Side-chain changes in a minibinder against an AIG2-like protein

The target was a gamma-glutamylcyclotransferase AIG2-like domain-containing protein from Pseudomonadota, possibly just one domain of it. Its site was a mostly helical surface mixing hydrophobic and charged side chains.

Target sequence: MKQAQYLFVYGTLRRNRQNQSQHPFLDACDYLSDGFMRGELYEIDAYPGAVASGTELVIGELYLMQDPERTLSALDIYEECAAHFPQPHEYIRRELPVSLPDGQTVSAWTYLYNRPLDGLARIHSGDYLNYLQDKP

Starting binder, 76 residues: SEEIERLLKELFEKLKEYDPGNYIENFEEFKEILKKVKSPERIIRLLNIIFYLIDKGVSMETILFIIEALVNGKKR

Predicted structure:
């Protein structure tokens, strides 16, 4: 019996707000719920990065992966954290607890920023899509 | 180099097998992206990444998006 595997995305891989379409990277995934991880969200450039420290929350979306090997293989390459890339990597993939609105917690794979944070803008709301809507 | 040409030939045959309706167009798109790369070592790495992703069942659209991002920078 194979154990279910989950993916948490908090940035540019989140669903399109206009039509709720899933990102093509997630074509083998089922959206389950919004959720959050404990951590801090930063703007790196035109994309965000989360770290699993501090007392704030990072808002995102929880997915059930129907084909984890396909989904994670593509994402590991895209995030340049697969074995094909020299270390240190900009992102690292970690499994961590994600809280759902009903109070449940599930363990989900997430891509965490792995570079120095000095000079990066903090997104205190933890919600990258809201942050993008509020930018001038 | 001879290794790059061998890998490109292998890629062409693999695309013909897995995407017979569009293999020429996909091959030309990969060649255009790889043409921007100056380092033979980097080209070989990208070709091996393409083979890896094909073997994992990743769609051609997604593979092209990934390779473009690796070469030209991400537009997240």
């Amino acid at each position: 019996m194979k154990q279910a595997q989950y993916l948490f995305v908090y940035g540019t891989l989140r669903r399109n707000r206009q039509n709720q379409s899933q990102h093509p990277f997630l074509d083998a995934c089922d959206y389950l719920s919004d959720g959050f991880m404990r951590g801090e969200l930063y703007e790196i450039d035109a994309y965000p990065g989360a770290v699993a420290s501090g007392t704030e929350l990072v808002i995102g979306e929880l997915y059930l992966m129907q084909d984890p090997e396909r989904t994670l293989s593509a994402l590991d390459i895209y995030e340049e954290c697969a074995a094909h890339f020299p270390q240190p990597h900009e992102y690292i993939r970690r499994e961590l607890p994600v809280s759902l609105p009903d109070g449940q917690t599930v363990s989900a794979w997430t891509y965490l920023y792995n570079r120095p944070l000095d000079g990066l803008a903090r997104i205190h709301s933890g919600d990258y899509l809201n942050y993008l809507q509020d930018k001038p | 180099s001879e290794e790059i040409e061998r890998l490109l030939k292998e890629l062409f045959e693999k695309l013909k097998e897995y995407d017979p309706g569009n293999y020429i167009e996909n091959f030309e798109e990969f060649k255009e992206i790889l043409k921007k790369v100056k380092s033979p070592e980097r080209i070989i790495r990208l070709l091996n990444i393409i083979f890896y992703l094909i073997d994992k069942g990743v769609s051609m659209e997604t593979i092209l998006f990934i390779i473009e991002a690796l070469v030209n920078g991400k537009k997240r």

The binder's third helix lay against target S73, I77, H84 and F85, and its fourth covered target F25, A74 and Y78. Binder K56 and K74 formed salt bridges with target E69 and E79, respectively. All structures and outcomes here were computed predictions, not measurements.

The first step, R76F, ranked worse than the start. At the binder's tip, arginine had rested against target Y47, whereas phenylalanine made backbone hydrogen bonds with target T12 and Y78. Binder K75 gained a salt bridge to target E90, but K74 lost its bridge to E79 and its packing against Y78, apparently a poor trade.

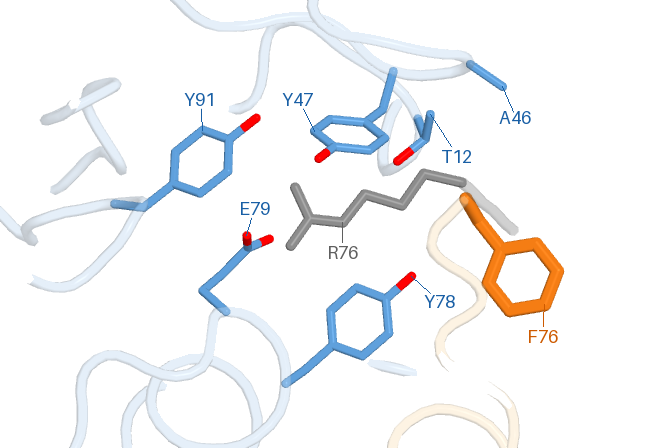
R76F near target T12, Y47, Y78 and E79, with the old side chain gray, the new one orange and target residues blue. Dashes in these pictures mark polar contacts in a single prediction; the text goes by what most predictions agree on, which may be fewer bonds.

F12L outperformed the start in silico and became the working design. Neither side chain at this first-helix position made steady contact with the target, so the contacts did not explain the gain.

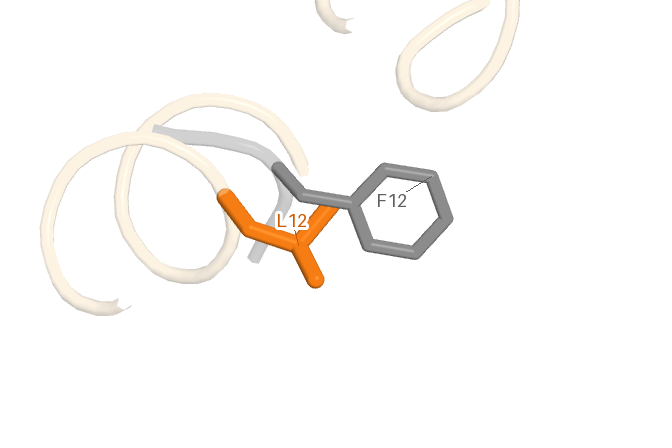
F12L, with no target residue close enough to draw.

With P40E, computed binding stayed about level, and the change was not kept. This third-helix position had no lasting target contact as proline or glutamate. Elsewhere, binder T62 gained a hydrogen bond to the backbone of target P24, to no evident benefit.

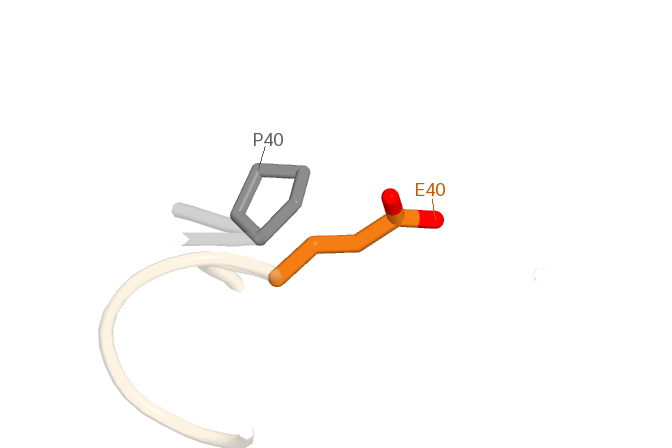
P40E, with no target residue in drawing range.

The next step combined E41K, Y52F and T62V and ranked about the same, leaving the working design as it was. Binder position 41 stayed out of the interface. F52 lost tyrosine's hydrogen bond to target S73 but still lay against S73, I77 and H84, while V62 touched target P24 as well as F25. The tyrosine hydroxyl seemed dispensable, though another change could have offset its loss.

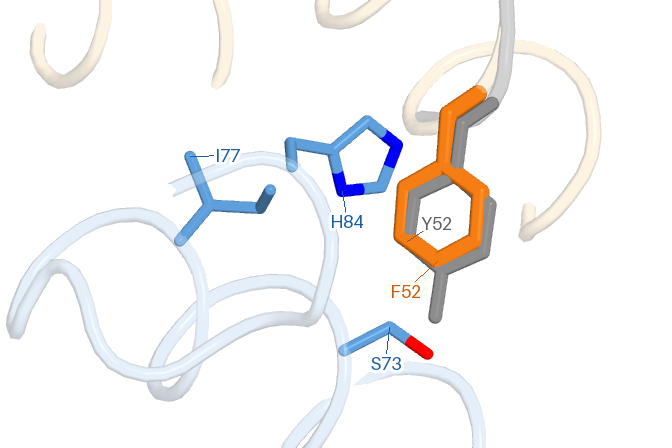
Y52F beside target S73, I77 and H84.

T62K, L70F and K75I together ranked far worse. Binder T62 had touched target F25, L70 had met target E80 and F85, and K75 had only grazed target Y78. The variant could not be placed reliably on the target. A charge beside F25 or a bulky ring at position 70 might have been responsible, but neither was tested alone.

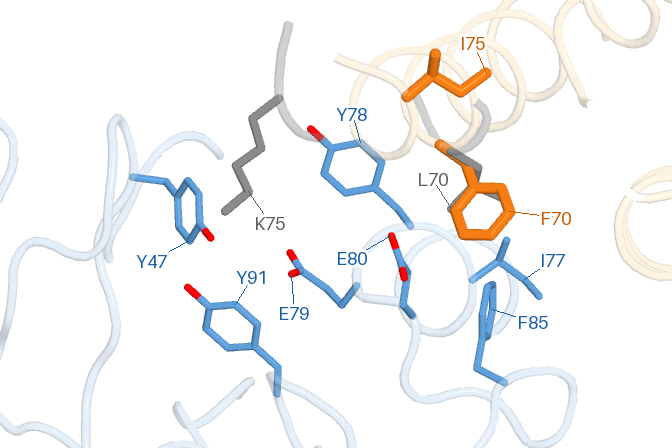
L70F and K75I overlaid on the earlier pose, near target Y78, E80 and F85.

Computed binding went down with Y52E. Tyrosine had hydrogen-bonded to target S73 and covered I77 and H84, but glutamate merely brushed the latter two. Binder I49 also lost contact with target H84 and F85, suggesting that removing the ring loosened the neighboring patch.

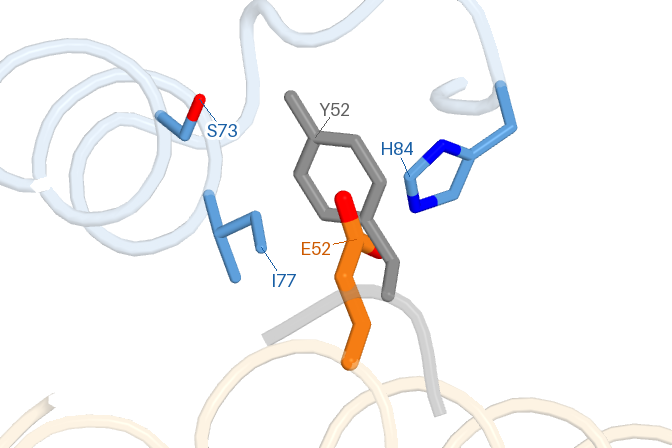
Y52E with target S73, I77 and H84.

Y52L underperformed the working design in silico by a wide margin. Of tyrosine's target partners, leucine retained only a faint touch on I77, and binder I49 again lost target F85. Hydrophobicity alone seemed a poor substitute for the reach and flat face of a ring.

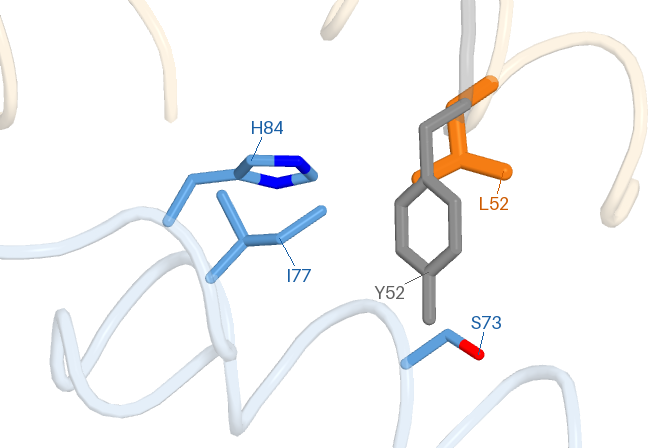
Y52L alongside target S73, I77 and H84.

K56N left computed binding roughly unchanged and was not adopted. Asparagine still sat against target S73 but gave up the salt bridge to E69. Binder G57 gained a backbone hydrogen bond to target R70, while Y52 lost its bond to S73. The bridge therefore looked nonessential.

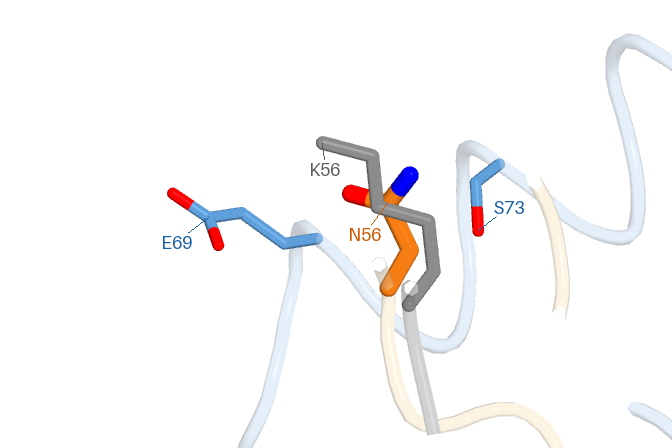
K56N near target E69 and S73.

K35S ranked about level with the working design, which kept its lysine. This second-helix position had no steady target partner before or after, consistent with the lack of effect.

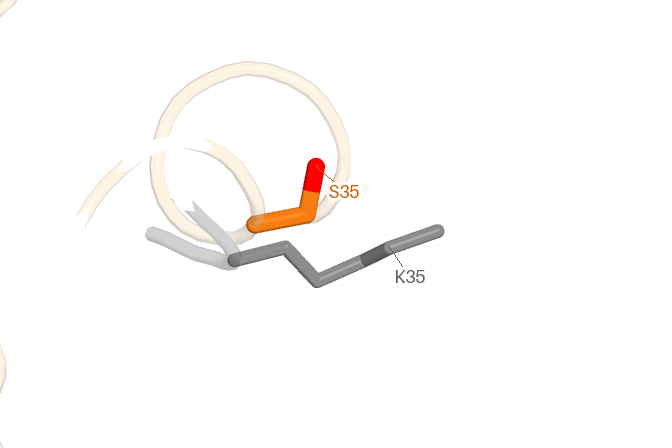
K35S, with no target residue near enough to show.

Combining K56N, L70I and K75W sent computed binding sharply down, and no dependable complex emerged. Since K56N alone had been tolerated, suspicion fell on the other two changes. Isoleucine branches closer to the backbone than leucine and may have fitted poorly against target E80 and F85, while tryptophan added bulk where lysine had scarcely reached target Y78.

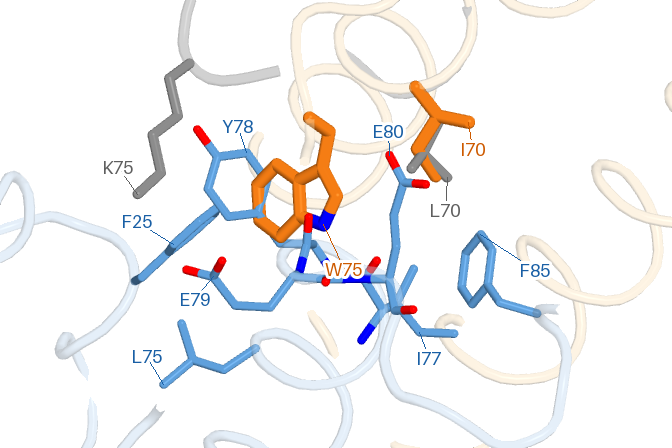
K75W and L70I overlaid on the earlier pose, near target Y78, E80 and F85.

A step with V58L, I66S and A69L ranked far worse. Binder V58 had touched target A74, A69 had touched Y78, and I66 had nestled among target F25, A74, I77 and Y78. The new binding mode was uncertain. Serine plausibly left a polar gap in that hydrophobic cluster, although either leucine could also have crowded it.

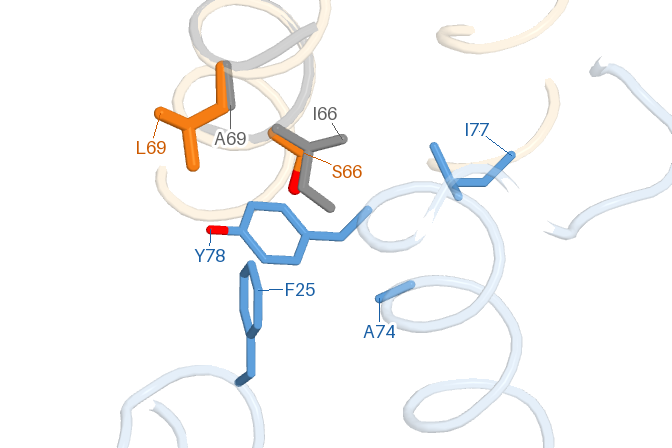
I66S and A69L laid onto the earlier pose, with target F25, A74, I77 and Y78.

K56Q underperformed heavily in silico. Glutamine lost the salt bridge to target E69, stayed against S73 and added a hydrogen bond to it. Asparagine had lost the same bridge without penalty, so the contacts did not account for this drop.

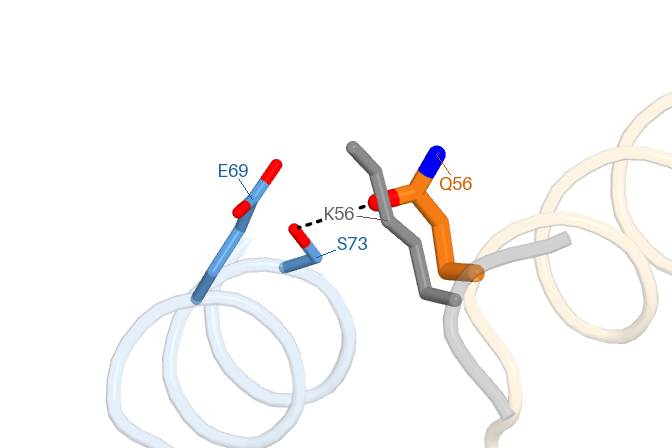
K56Q beside target E69 and S73.

Computed binding fell steeply with V58E. Valine, in the loop between the binder's third and fourth helices, had leaned on target A74, and the variant had no trustworthy placement. A carboxylate is costly to shield from water, and alanine's methyl group would probably have offered it little in return.

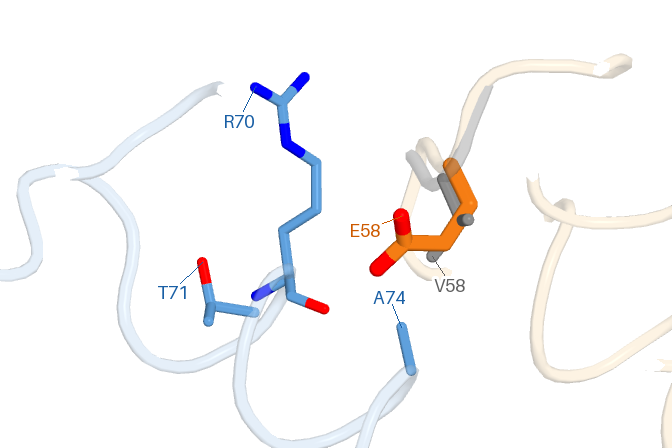
V58E on the earlier pose, near target R70, T71 and A74.

I49V, A69L and K74E, made together, ranked far worse and left the docking unresolved. Valine shortened a side chain that had reached target I77, H84 and F85, leucine added bulk by target Y78, and glutamate reversed the charge facing target E79. Any of these could have contributed.

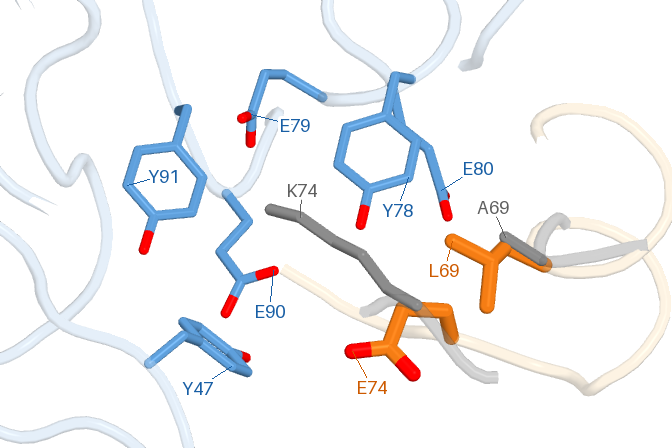
K74E and A69L on the earlier pose, with target Y78, E79 and E80.

I49Y also ranked far below the working design. Isoleucine had fitted against target I77, H84 and F85, whereas tyrosine yielded no convincing complex. Its long, rigid ring was probably too large for that space.

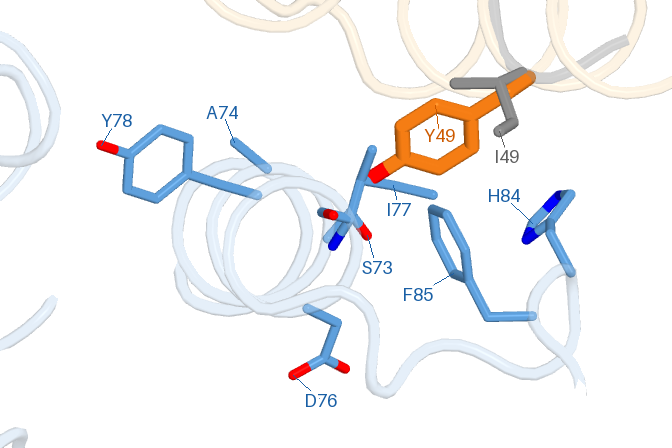
I49Y superimposed on the earlier pose, among target I77, H84 and F85.

With K74G, computed binding went down sharply. Lysine in the binder's tail had laid its carbon chain against target Y78 and paired its charge with E79. The variant's placement was unclear, but glycine could supply neither interaction and may also have made the tail too flexible.

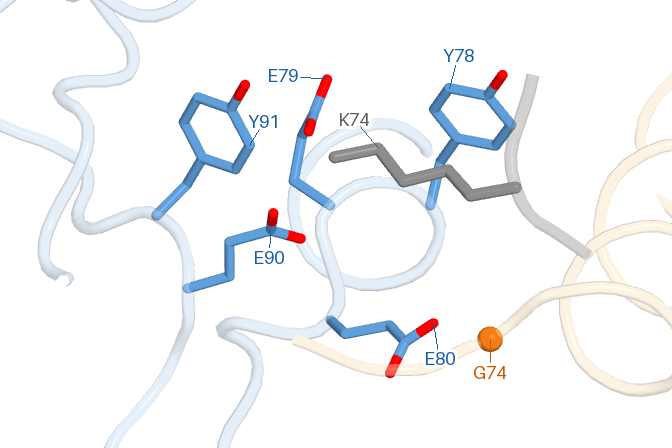
K74G laid onto the earlier pose, near target Y78, E79 and E90.

I66F greatly underperformed in silico, with no reliable arrangement of the two chains. Isoleucine on the fourth helix had contacted target F25, A74, I77 and Y78 at once. Phenylalanine is also hydrophobic, so size or shape was the likelier problem.

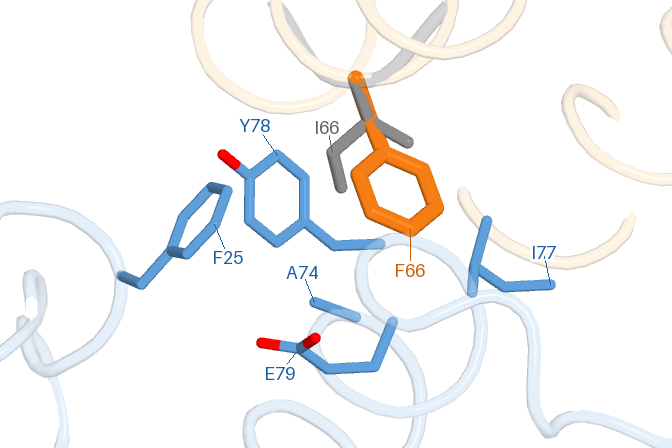
I66F on the earlier pose, among target F25, A74, I77 and Y78.

The combination of I66V, L70M and K75L ranked far worse, and its geometry was likewise uncertain. Valine removed a methyl group from the central cluster, methionine put a more flexible chain by target E80 and F85, and leucine took a charge from the binder's tail. Their effects could not be separated.

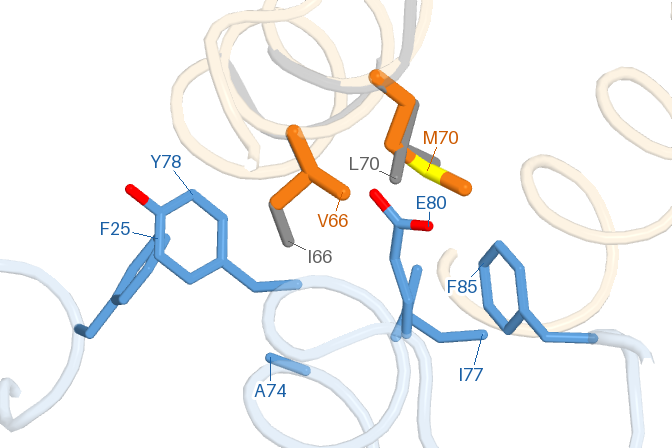
I66V and L70M overlaid on the earlier pose, near target F25, Y78, E80 and F85.

R45M, Y52E and T62A together ranked far better and were carried forward. On the third helix, arginine had only skimmed target H84, but methionine packed against both H84 and F85, and E52 traded tyrosine's contacts for a hydrogen bond to H84. On the fourth helix, A62 met target P24 as well as F25. Binder L53 also gained target A74, and K56 and G57 gained backbone hydrogen bonds with target R70, though I66 lost target I77. Because Y52E alone had ranked worse, its effect seemed to depend on its companions. Methionine may have secured the patch that loosened without tyrosine, but no variant isolated its contribution.

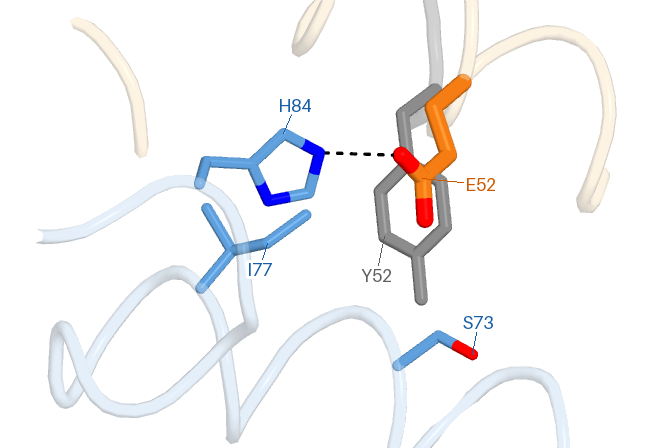
Y52E shown with target S73, I77 and H84.

That design, carrying F12L, R45M, Y52E and T62A, was the best overall. It ranked far better than the start and had a confidently predicted interface.

Final sequence: SEEIERLLKELLEKLKEYDPGNYIENFEEFKEILKKVKSPERIIMLLNIIFELIDKGVSMEAILFIIEALVNGKKR

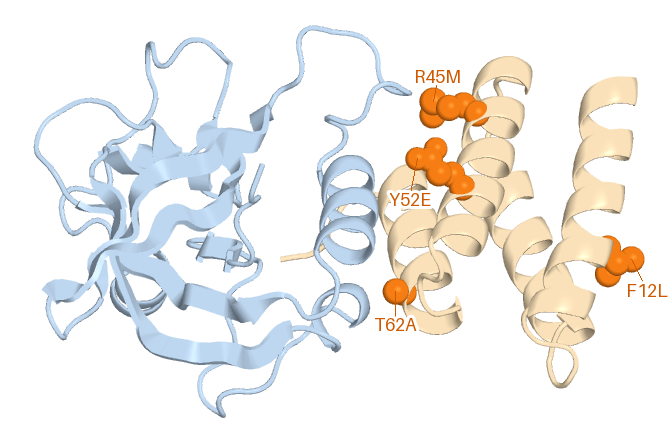
The final complex, with the target pale blue, the binder pale orange and side chains that differ from the start as orange spheres.

For this target, the predictions favored a closely fitted hydrophobic center, with binder L53, F65 and I66 and small alanines at 62 and 69 covering target P24, F25, A74, I77 and Y78. Around target H84 and F85, they favored nonpolar, nonaromatic M45, I49 and L70. Position 52 did well as an aromatic ring, or as glutamate when accompanied by M45 and A62. At the edges, the predictions favored lysine at 74 against target Y78 and E79, and lysine at 56 near target E69, where asparagine was tolerated but glutamine was not. They argued against aromatic bulk at 49, 66 or 76, leucine at 52, a negative charge at 58 and loss of the lysine at 74. Every combination that altered both 70 and 75 also ranked far worse, though neither position was tested alone.